Designing a minibinder against a PTS sugar transporter subunit IIA

The surface this binder covers is made of helices and a neighboring loop, with exposed hydrophobic side chains set among polar and charged ones. It belongs to the PTS sugar transporter subunit IIA of Breznakia pachnodae, and the 81-residue binder lies across it using mainly its fourth and fifth helices. Every structure and outcome here is computed, and none has been measured.

Target sequence: MALIEKELICLNKEYKDKYQVIKELSLLAKDCDKVSDVEDYENTVLQREEEFSTAIGCLSAVPHGECDSVKEPFIIFSRATQSFKWDEIDVQMIFMIGLPLKNSAEIHMRILNNIAVNLTDEDFRNALLTSTNEKEIFDILQMIDK

Starting binder: NEELEELKEELEEALEASEEYVADPEFAELWKELKKLVKETVVYRIVLQFFRSPPPENPEDFKEFLEDLLEQLKEKKKKKQ

The predicted pose of the binder on its target:
Amino acid sequence: MALIEKELICLNKEYKDKYQVIKELSLLAKDCDKVSDVEDYENTVLQREEEFSTAIGCLSAVPHGECDSVKEPFIIFSRATQSFKWDEIDVQMIFMIGLPLKNSAEIHMRILNNIAVNLTDEDFRNALLTSTNEKEIFDILQMIDK
Amino acid sequence: NEELEELKEELEEALEASEEYVADPEFAELWKELKKLVKETVVYRIVLQFFRSPPPENPEDFKEFLEDLLEQLKEKKKKKQ
């Protein structure tokens, strides 16, 4: 099942902070019919973020939440035109994860594992940070969907 | 790297607070292997993401996560030449 679809890729964004990211990407998830209640999903991700920052280094953050408003797992990829502070860490790439409330442990582990492994690859990071070709970015992101 | 050592200590403290993981020799071996193999802070930050919020309901799921992570990292390092 595809976690990342072309409509869930959002490039050339100007973000000032994580709250703007989470709000805008929650709206994208709603617009793409990935969440049934955008406020419920946004609030769930914010509550998770307040427990422990989801900035993970390598210019990346993984905001996420388990929510009844999410029927199927999904990942939104977004890239800012320049890095911004996410708490104390510079972030430019966002992998925002939506998970159903029940039975999501295995898929959650798989998504985070795949993100971690690929972020250790400098070629993967550089391609996602610099490519202007949405098809190329989509193809690269399929490495996370495994 | 000072940041890397701080992340390792933070994760070790969290694991020591969990009796389920402290007493498991299989888990201890996976953790030892992770520390030996992994120098990248992003990997430790991802492990912390999974472990601290929310902790896995089933300890076997976290062991499976670590096993798969280590296997993929070994495979990735061999391919990078």
């Amino acid at each position: 099942m595809a976690l990342i679809e072309k409509e869930l890729i959002c490039l050339n964004k100007e973000y000032k902070d994580k709250y703007q990211v989470i709000k805008e990407l929650s709206l994208l998830a709603k617009d793409c019919d990935k969440v049934s209640d955008v406020e419920d999903y946004e609030n769930t991700v914010l509550q998770r973020e307040e427990e422990f920052s989801t900035a993970i280094g390598c210019l990346s953050a993984v905001p996420h939440g388990e929510c009844d408003s999410v029927k199927e797992p999904f990942i939104i990829f977004s890239r800012a035109t320049q890095s911004f502070k996410w708490d104390e860490i510079d972030v430019q790439m966002i992998f925002m994860i939506g998970l159903p409330l029940k039975n999501s442990a295995e898929i959650h582990m798989r998504i985070l594992n795949n993100i971690a492994v690929n972020l250790t690859d400098e070629d993967f990071r550089n391609a996602l940070l610099t490519s202007t070709n949405e098809k190329e970015i989509f193809d690269i992101l399929q490495m996370i969907d495994k | 790297n000072e940041e890397l050592e701080e992340l390792k200590e933070e994760l070790e403290e969290a694991l020591e607070a969990s009796e389920e993981y402290v007493a498991d020799p299989e888990f201890a071996e996976l953790w030892k292997e992770l520390k030996k193999l992994v120098k990248e802070t992003v990997v430790y930050r991802i492990v912390l993401q999974f472990f601290r919020s929310p902790p896995p309901e089933n300890p076997e799921d976290f062991k499976e996560f670590l096993e798969d992570l280590l296997e993929q990292l070994k495979e990735k390092k061999k391919k990078k030449q």

All changes are in the binder. Each variant is built on, and compared with, the current lead, which at first is the starting binder.

1. What is the verdict on Glu40Gln/Gln49His/Leu69Arg? Glu40 touches target Thr120, Gln49 hydrogen-bonds to target Arg48 and the backbone of target Ser53, and Leu69 rests on target Asn113. The prediction is strongly detrimental, with no reliable bound structure. Histidine may fit the polar site poorly, or arginine may crowd the target helix.

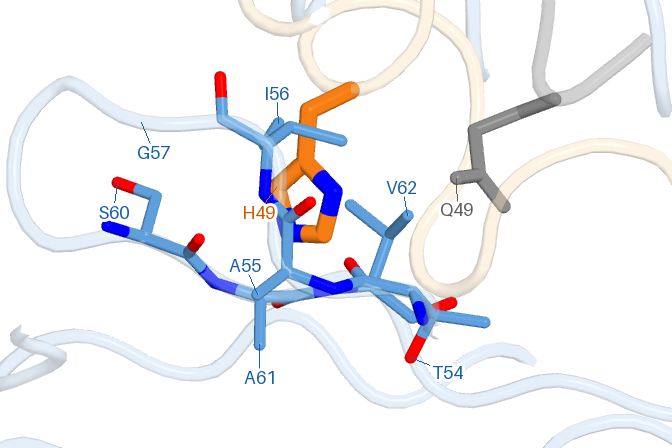
Gln49His laid onto the earlier design's pose near target Thr54, Ile56 and Val62, with the old side chain gray, the new one orange and target residues blue. These views use one predicted model apiece and draw its polar contacts as dashes; the text goes by what most predictions agree on, which may be fewer bonds.

2. Does Leu48Trp/Phe50Leu/Ser53Thr push affinity up or down? Leu48 meets target Phe52, Phe50 covers target Met109 and Leu112, and Ser53 hydrogen-bonds to target Arg48 and Glu51. Neither direction, the prediction suggests, so the lead stays. Trp48 and Leu50 keep the same partners, which hints at tolerance of size. Thr53 loses its bonds, perhaps offset by a new one from binder Gln72 to target Asn113.

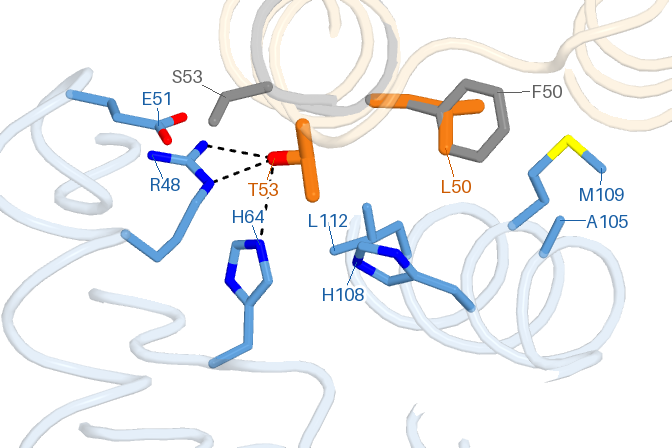
Phe50Leu and Ser53Thr with target Arg48, Glu51, Met109 and Leu112.

3. Does Ile46Val/Phe50Pro/Phe65Tyr make the association less stable? Ile46 sits against target Ile56, Leu112, Ile115 and Ala116, while both phenylalanines touch target Met109. Yes, it is predicted to be far less stable, and no convincing complex forms. Proline, lacking a backbone NH, probably disrupts helix 4, though the other changes may contribute.

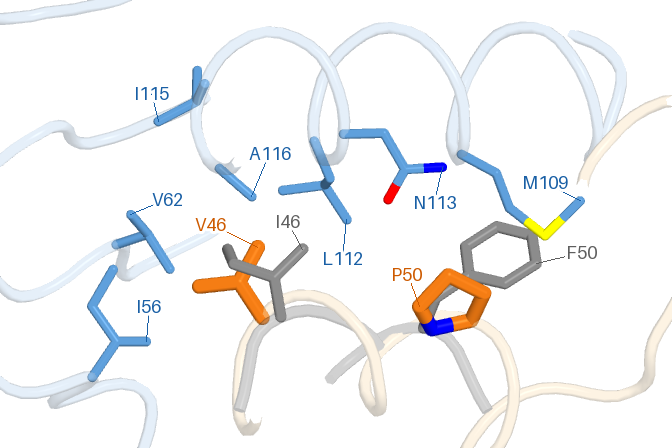
Ile46Val and Phe50Pro with target Ile56, Met109 and Leu112.

4. How does Ile46Val/Phe50Tyr/Phe62Ile fare? Ile46 and Phe50 share target Leu112, and Phe62 only grazes target Met109. The computed effect is neutral, and the lead is unchanged. Val46 gives up target Ile115, Tyr50 keeps only Met109, and Ile62 has no lasting contact. Valine is evidently tolerable, which points to proline or Tyr65 as the earlier trouble.

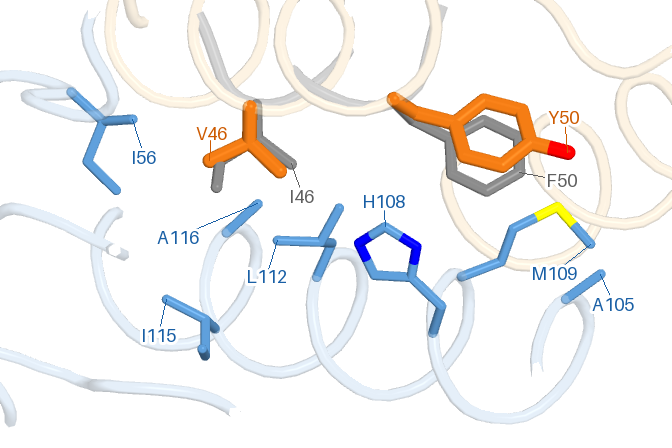
Ile46Val and Phe50Tyr with target Ile56, Met109, Leu112 and Ile115.

5. Which way does Arg52Ile/Pro54Arg/Phe62Glu move affinity? Arg52 lies on target Phe52, Pro54 has no regular partner, and Phe62 skims target Met109. Up, by prediction, and this becomes the current lead. Ile52 packs against target Arg48 as well as Phe52, while Arg54 and Glu62 make no steady contact. Binder Ser53 gains a hydrogen bond to target His64, and Phe50 reaches target His108. Removing a positive charge beside target Arg48 may help, but no change is isolated.

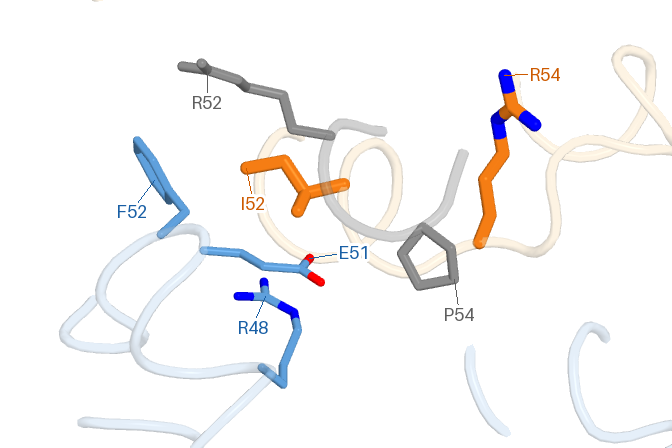
Arg52Ile and Pro54Arg with target Arg48, Glu51 and Phe52.

6. Would Val43Trp/Glu64Phe loosen the complex? Val43 brushes target Ala116 and Thr120, and Glu64 leans on target Met109. Yes, greatly, in the prediction, which finds no dependable docking. Both replacements are bulky rings, and there may be too little room for one or both.

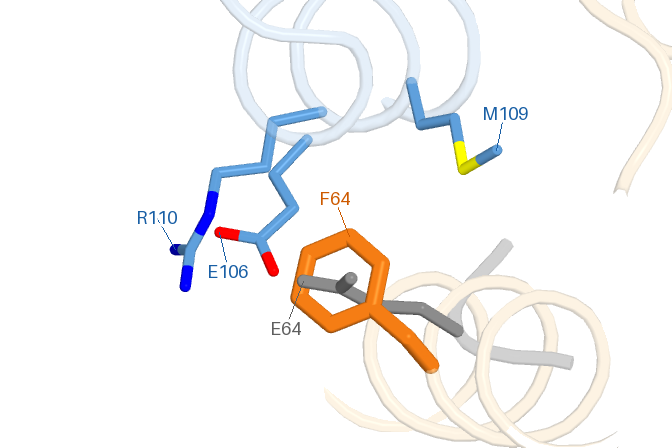
Glu64Phe with target Glu106, Met109 and Arg110.

7. What is the verdict on Ile46Val/Gln49Asn/Gln72Lys? Ile46 occupies the hydrophobic patch around target Leu112, Gln49 bonds to target Arg48 and Ser53, and Gln72 bonds to target Asn114. It is predicted to be strongly beneficial and takes over as the current lead. Asn49 keeps those bonds and adds a backbone hydrogen bond with target Arg48, Val46 releases target Ile115, and Lys72 lies along target Asn113, Asn114 and Val117. The shorter amide may let helix 4 settle closer, although the credit belongs to the set.

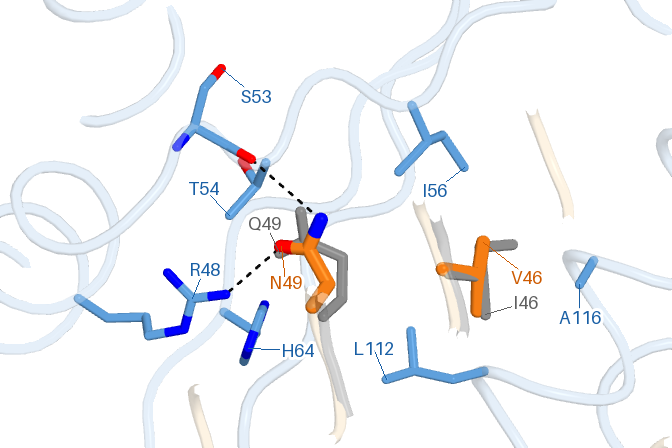
Gln49Asn and Ile46Val with target Arg48, Ser53, Ile56 and Leu112.

8. Does Asn49Leu/Phe65Leu/Asp68Ala raise or lower affinity? Asn49 bonds to target Arg48 and Ser53, Phe65 spans target Met109, Leu112 and Asn113, and Asp68 bonds to that same Asn113. Predicted affinity falls steeply, and no trustworthy pose remains. Leucine and alanine side chains cannot hydrogen-bond, so both helices probably lose polar anchors.

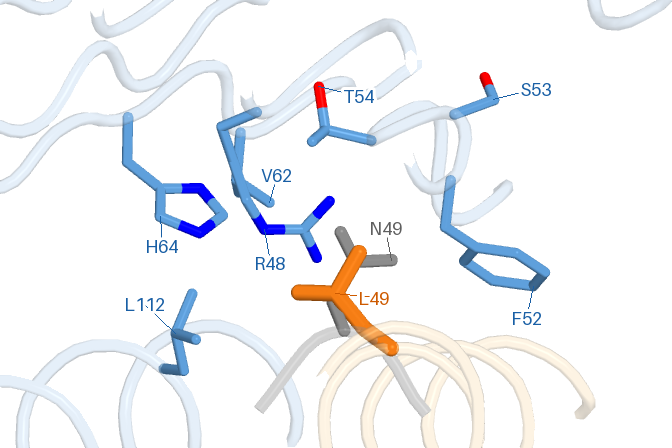
Asn49Leu with target Arg48, Ser53 and Thr54.

9. Is the association weakened by Ile52Phe/Lys76Arg/Lys80Leu? Ile52 touches target Arg48 and Phe52, both lysines form salt bridges with target Asp121, and Lys76 also bonds to target Asn118. Yes, it is modelled as much weaker. The new phenylalanine misses target Arg48, Arg76 keeps the salt bridge without the Asn118 bond, and Leu80 loses contact. These losses at both ends of the interface plausibly add up.

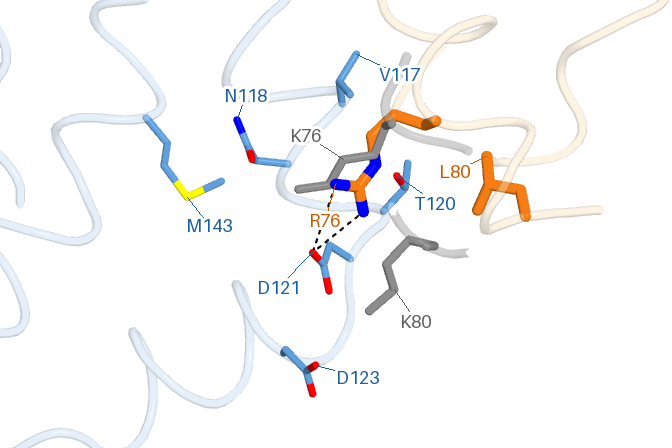
Lys76Arg and Lys80Leu with target Val117, Asn118 and Asp121.

10. What comes of Arg54Gln/Pro56Gly/Leu69Arg? In the current lead Arg54 has acquired a salt bridge to target Glu66, Pro56 sits in a loop without a partner, and Leu69 touches target Asn113. The prediction is heavily detrimental, leaving the binder's placement uncertain. Glutamine cannot make the salt bridge, and Leu69Arg, shared with variant 1, is also suspect.

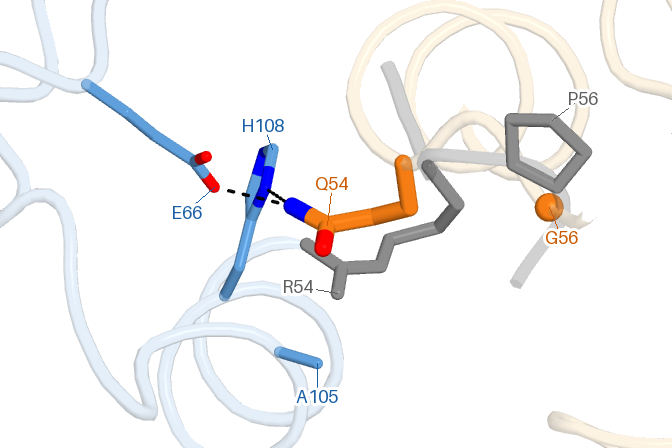
Arg54Gln and Pro56Gly with target Glu66, Ala105 and His108.

11. Does Glu40Ala/Arg45His send affinity up or down? Glu40 rests on target Thr120, and Arg45 on target Ile56. Far down, according to the prediction. Ala40 loses its contact, His45 touches target Phe52 and Ile56, and binder Asn49 loses its bond to the backbone of target Ser53. A ring at position 45 may nudge helix 4 out of place.

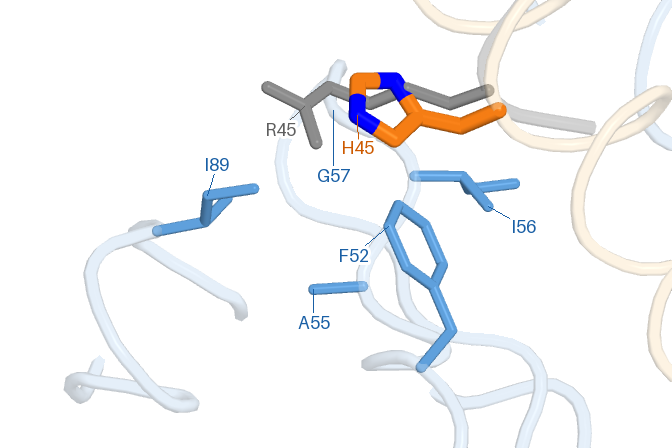
Arg45His with target Phe52, Ile56 and Ile89.

12. Does Leu48Met/Pro55Gly destabilize the complex? Leu48 packs against target Phe52, and the loop residue Pro55 has no steady partner. No, the complex is predicted to be more stable, and this is now the current lead. Met48 keeps the same partner and Gly55 gains none, so the contacts do not explain the gain. A more flexible side chain or loop might fit more easily.

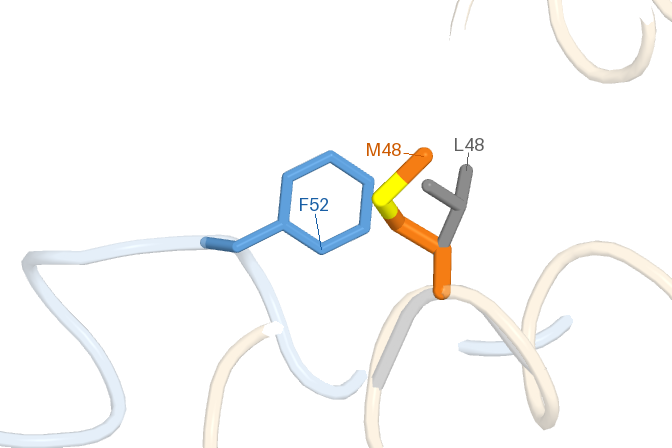
Leu48Met with target Phe52.

13. What is the verdict on Val42Leu/Arg45Phe/Arg54His? Val42 meets target Ile56, Cys58 and Leu119, Arg45 touches target Ile56 and Ile89, and Arg54 pairs with target Glu66. It is computed to be very detrimental. Leu42 keeps its partners, Phe45 trades target Ile89 for Phe52, and His54 hydrogen-bonds to target His108 but forms no salt bridge. The lost charge pair may matter, and a ring at 45 again accompanies a large drop.

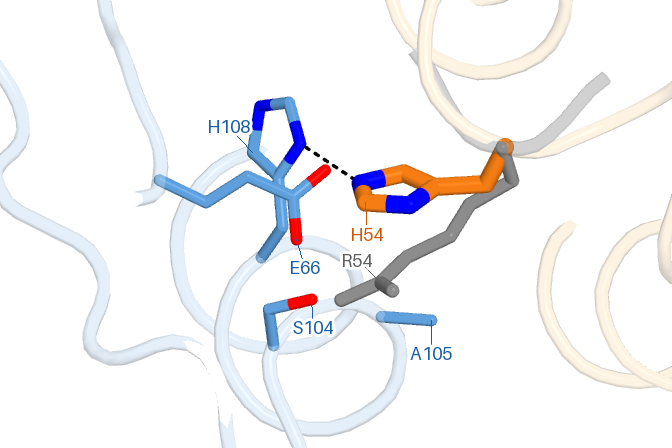
Arg54His with target Glu66, Ser104, Ala105 and His108.

14. Where does Glu10Thr/Pro25Lys/Pro56Gly take affinity? Glu10 just reaches target Phe52, and neither proline has a regular target contact. Down, the prediction says. None of the new residues engages the target, but binder Glu57 now sits near target Glu66, and Phe65 slips off target Leu112. A looser loop may be letting like charges meet.

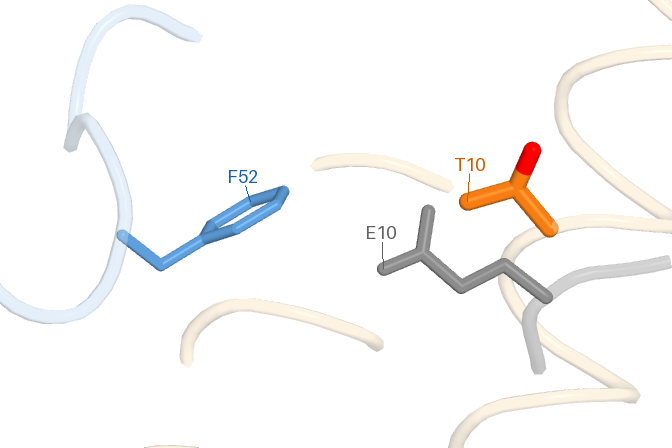
Glu10Thr with target Phe52.

15. Is the pairing less stable with Ser53Gln/Leu73Tyr/Lys76Ile? Ser53 bonds to target Arg48 and His64, Leu73 packs against target Val117, and Lys76 engages target Val117, Asn118 and Asp121. Yes, predicted stability declines. Gln53 keeps the His64 bond but loses Arg48, Tyr73 hardly reaches Val117, and Ile76 retains only Val117. Losing lysine's polar interactions is a likely part of the cost.

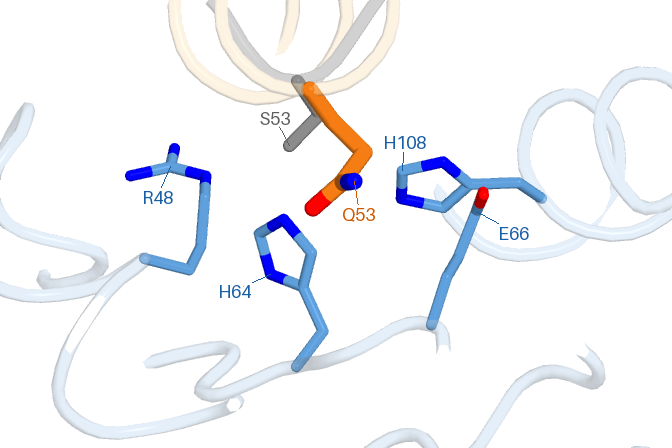
Ser53Gln with target Arg48, His64, Glu66 and His108.

16. How should Phe65Ser/Leu69Ile be judged? Phe65 covers target Met109, Leu112 and Asn113, and Leu69 also touches Asn113. It is predicted to be severely detrimental, with no credible binding mode. Serine probably leaves a gap where the ring sat, and beta-branched isoleucine may suit helix 5 less well than leucine.

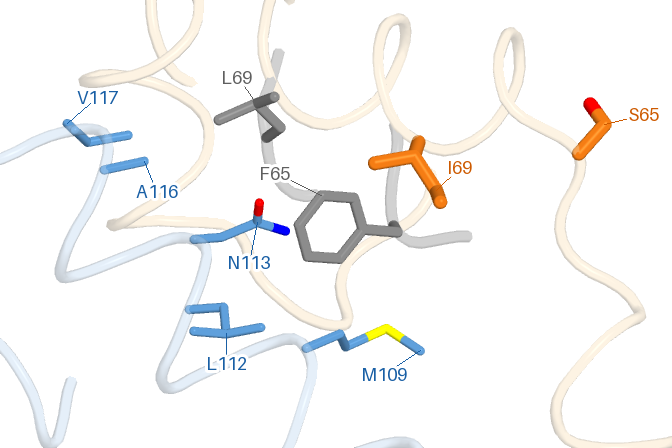
Phe65Ser and Leu69Ile laid onto the earlier design's pose near target Met109, Leu112 and Asn113.

17. Does affinity rise or fall with Lys8Ile/Glu10Thr/Ser18Glu? Of these, only Glu10 touches the target, faintly, at Phe52. The computed affinity falls. The new residues make no lasting contacts, while binder Glu64 leaves target Met109 and Phe65 leaves target Leu112. The cause appears indirect, and Glu10Thr is common to this variant and variant 14.

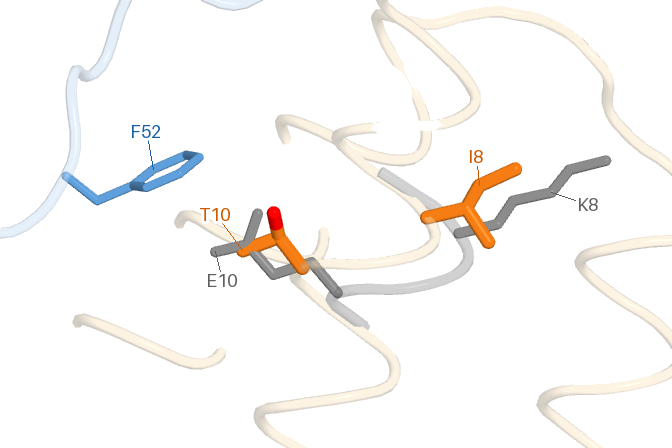
Glu10Thr and Lys8Ile with target Phe52.

18. Does Asn1Ser/Asn58Asp make the association less stable? Both asparagines lie in loops with no steady target contact. Yes, much less stable in the prediction. Neither replacement engages the target, though helix 5 loses packing against target Met109, Leu112 and Asn113 while picking up other contacts. This does not readily explain so large a drop.

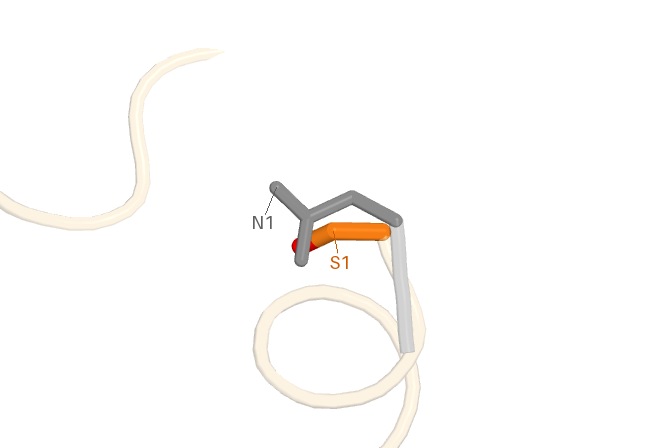
Asn1Ser, with no target residue close enough to be drawn.

19. What is the verdict on Phe65Glu/Leu69Thr/Lys76Tyr? Phe65 and Leu69 flank target Asn113, and Lys76 pairs with target Asp121. The modelled effect is strongly detrimental, and no clear bound arrangement emerges. Glutamate would put a charge against hydrophobic target Met109 and Leu112, and tyrosine cannot keep the salt bridge, so helix 5 probably loses its hold.

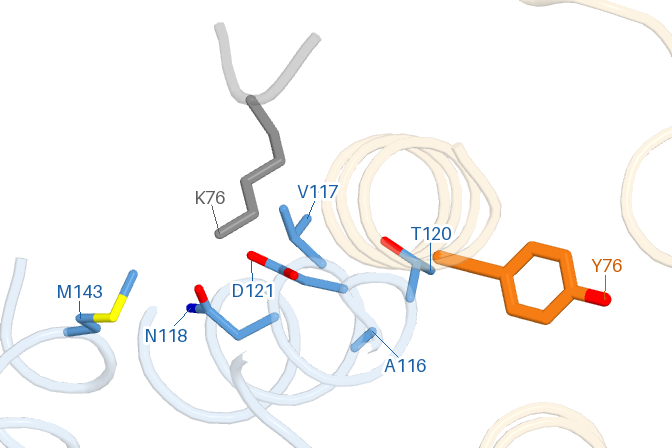
Lys76Tyr laid onto the earlier design's pose near target Val117, Asn118 and Asp121.

The best design overall is variant 12, which carries Ile46Val/Leu48Met/Gln49Asn/Arg52Ile/Pro54Arg/Pro55Gly/Phe62Glu/Gln72Lys. It is predicted to bind far better than the starting binder, with a confidently modelled interface.

Final binder: NEELEELKEELEEALEASEEYVADPEFAELWKELKKLVKETVVYRVVMNFFISRGPENPEDEKEFLEDLLEKLKEKKKKKQ

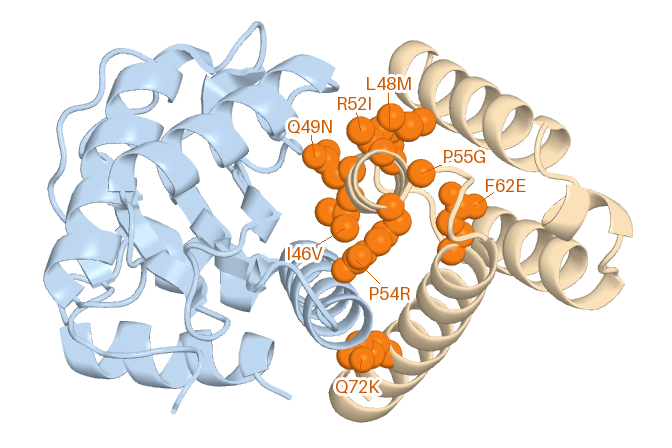
The whole final complex, with the target pale blue, the binder pale orange and side chains that differ from the start as orange spheres.

What does this target want from a binder? The predictions favor hydrophobic cover for target Ile56, Met109, Leu112 and Ala116, supplied by binder Val42, Val46, Phe50 and Phe65, with Leu69 and Leu73 continuing along the target helix. Binder Met48 and Ile52 give target Phe52 nonpolar partners. Position 50 appears to accept leucine or tyrosine, whereas every variant that replaces Phe65 or Leu69 loses a reliable pose.

Around that core, the predictions favor short hydrogen-bonding side chains: binder Asn49 and Ser53 at target Arg48, and Asp68 at target Asn113. They also favor long, positive ones, with binder Arg54 facing target Glu66, Lys76 facing target Asn118 and Asp121, and Lys72 lying along the target helix.

They disfavor proline at binder position 50, rings at 45, added bulk at 43 and 64 together, and loss of those salt bridges. Even changes away from the interface can lower predicted affinity. Because the changes come in groups, these preferences are inferences, firmest where several variants agree.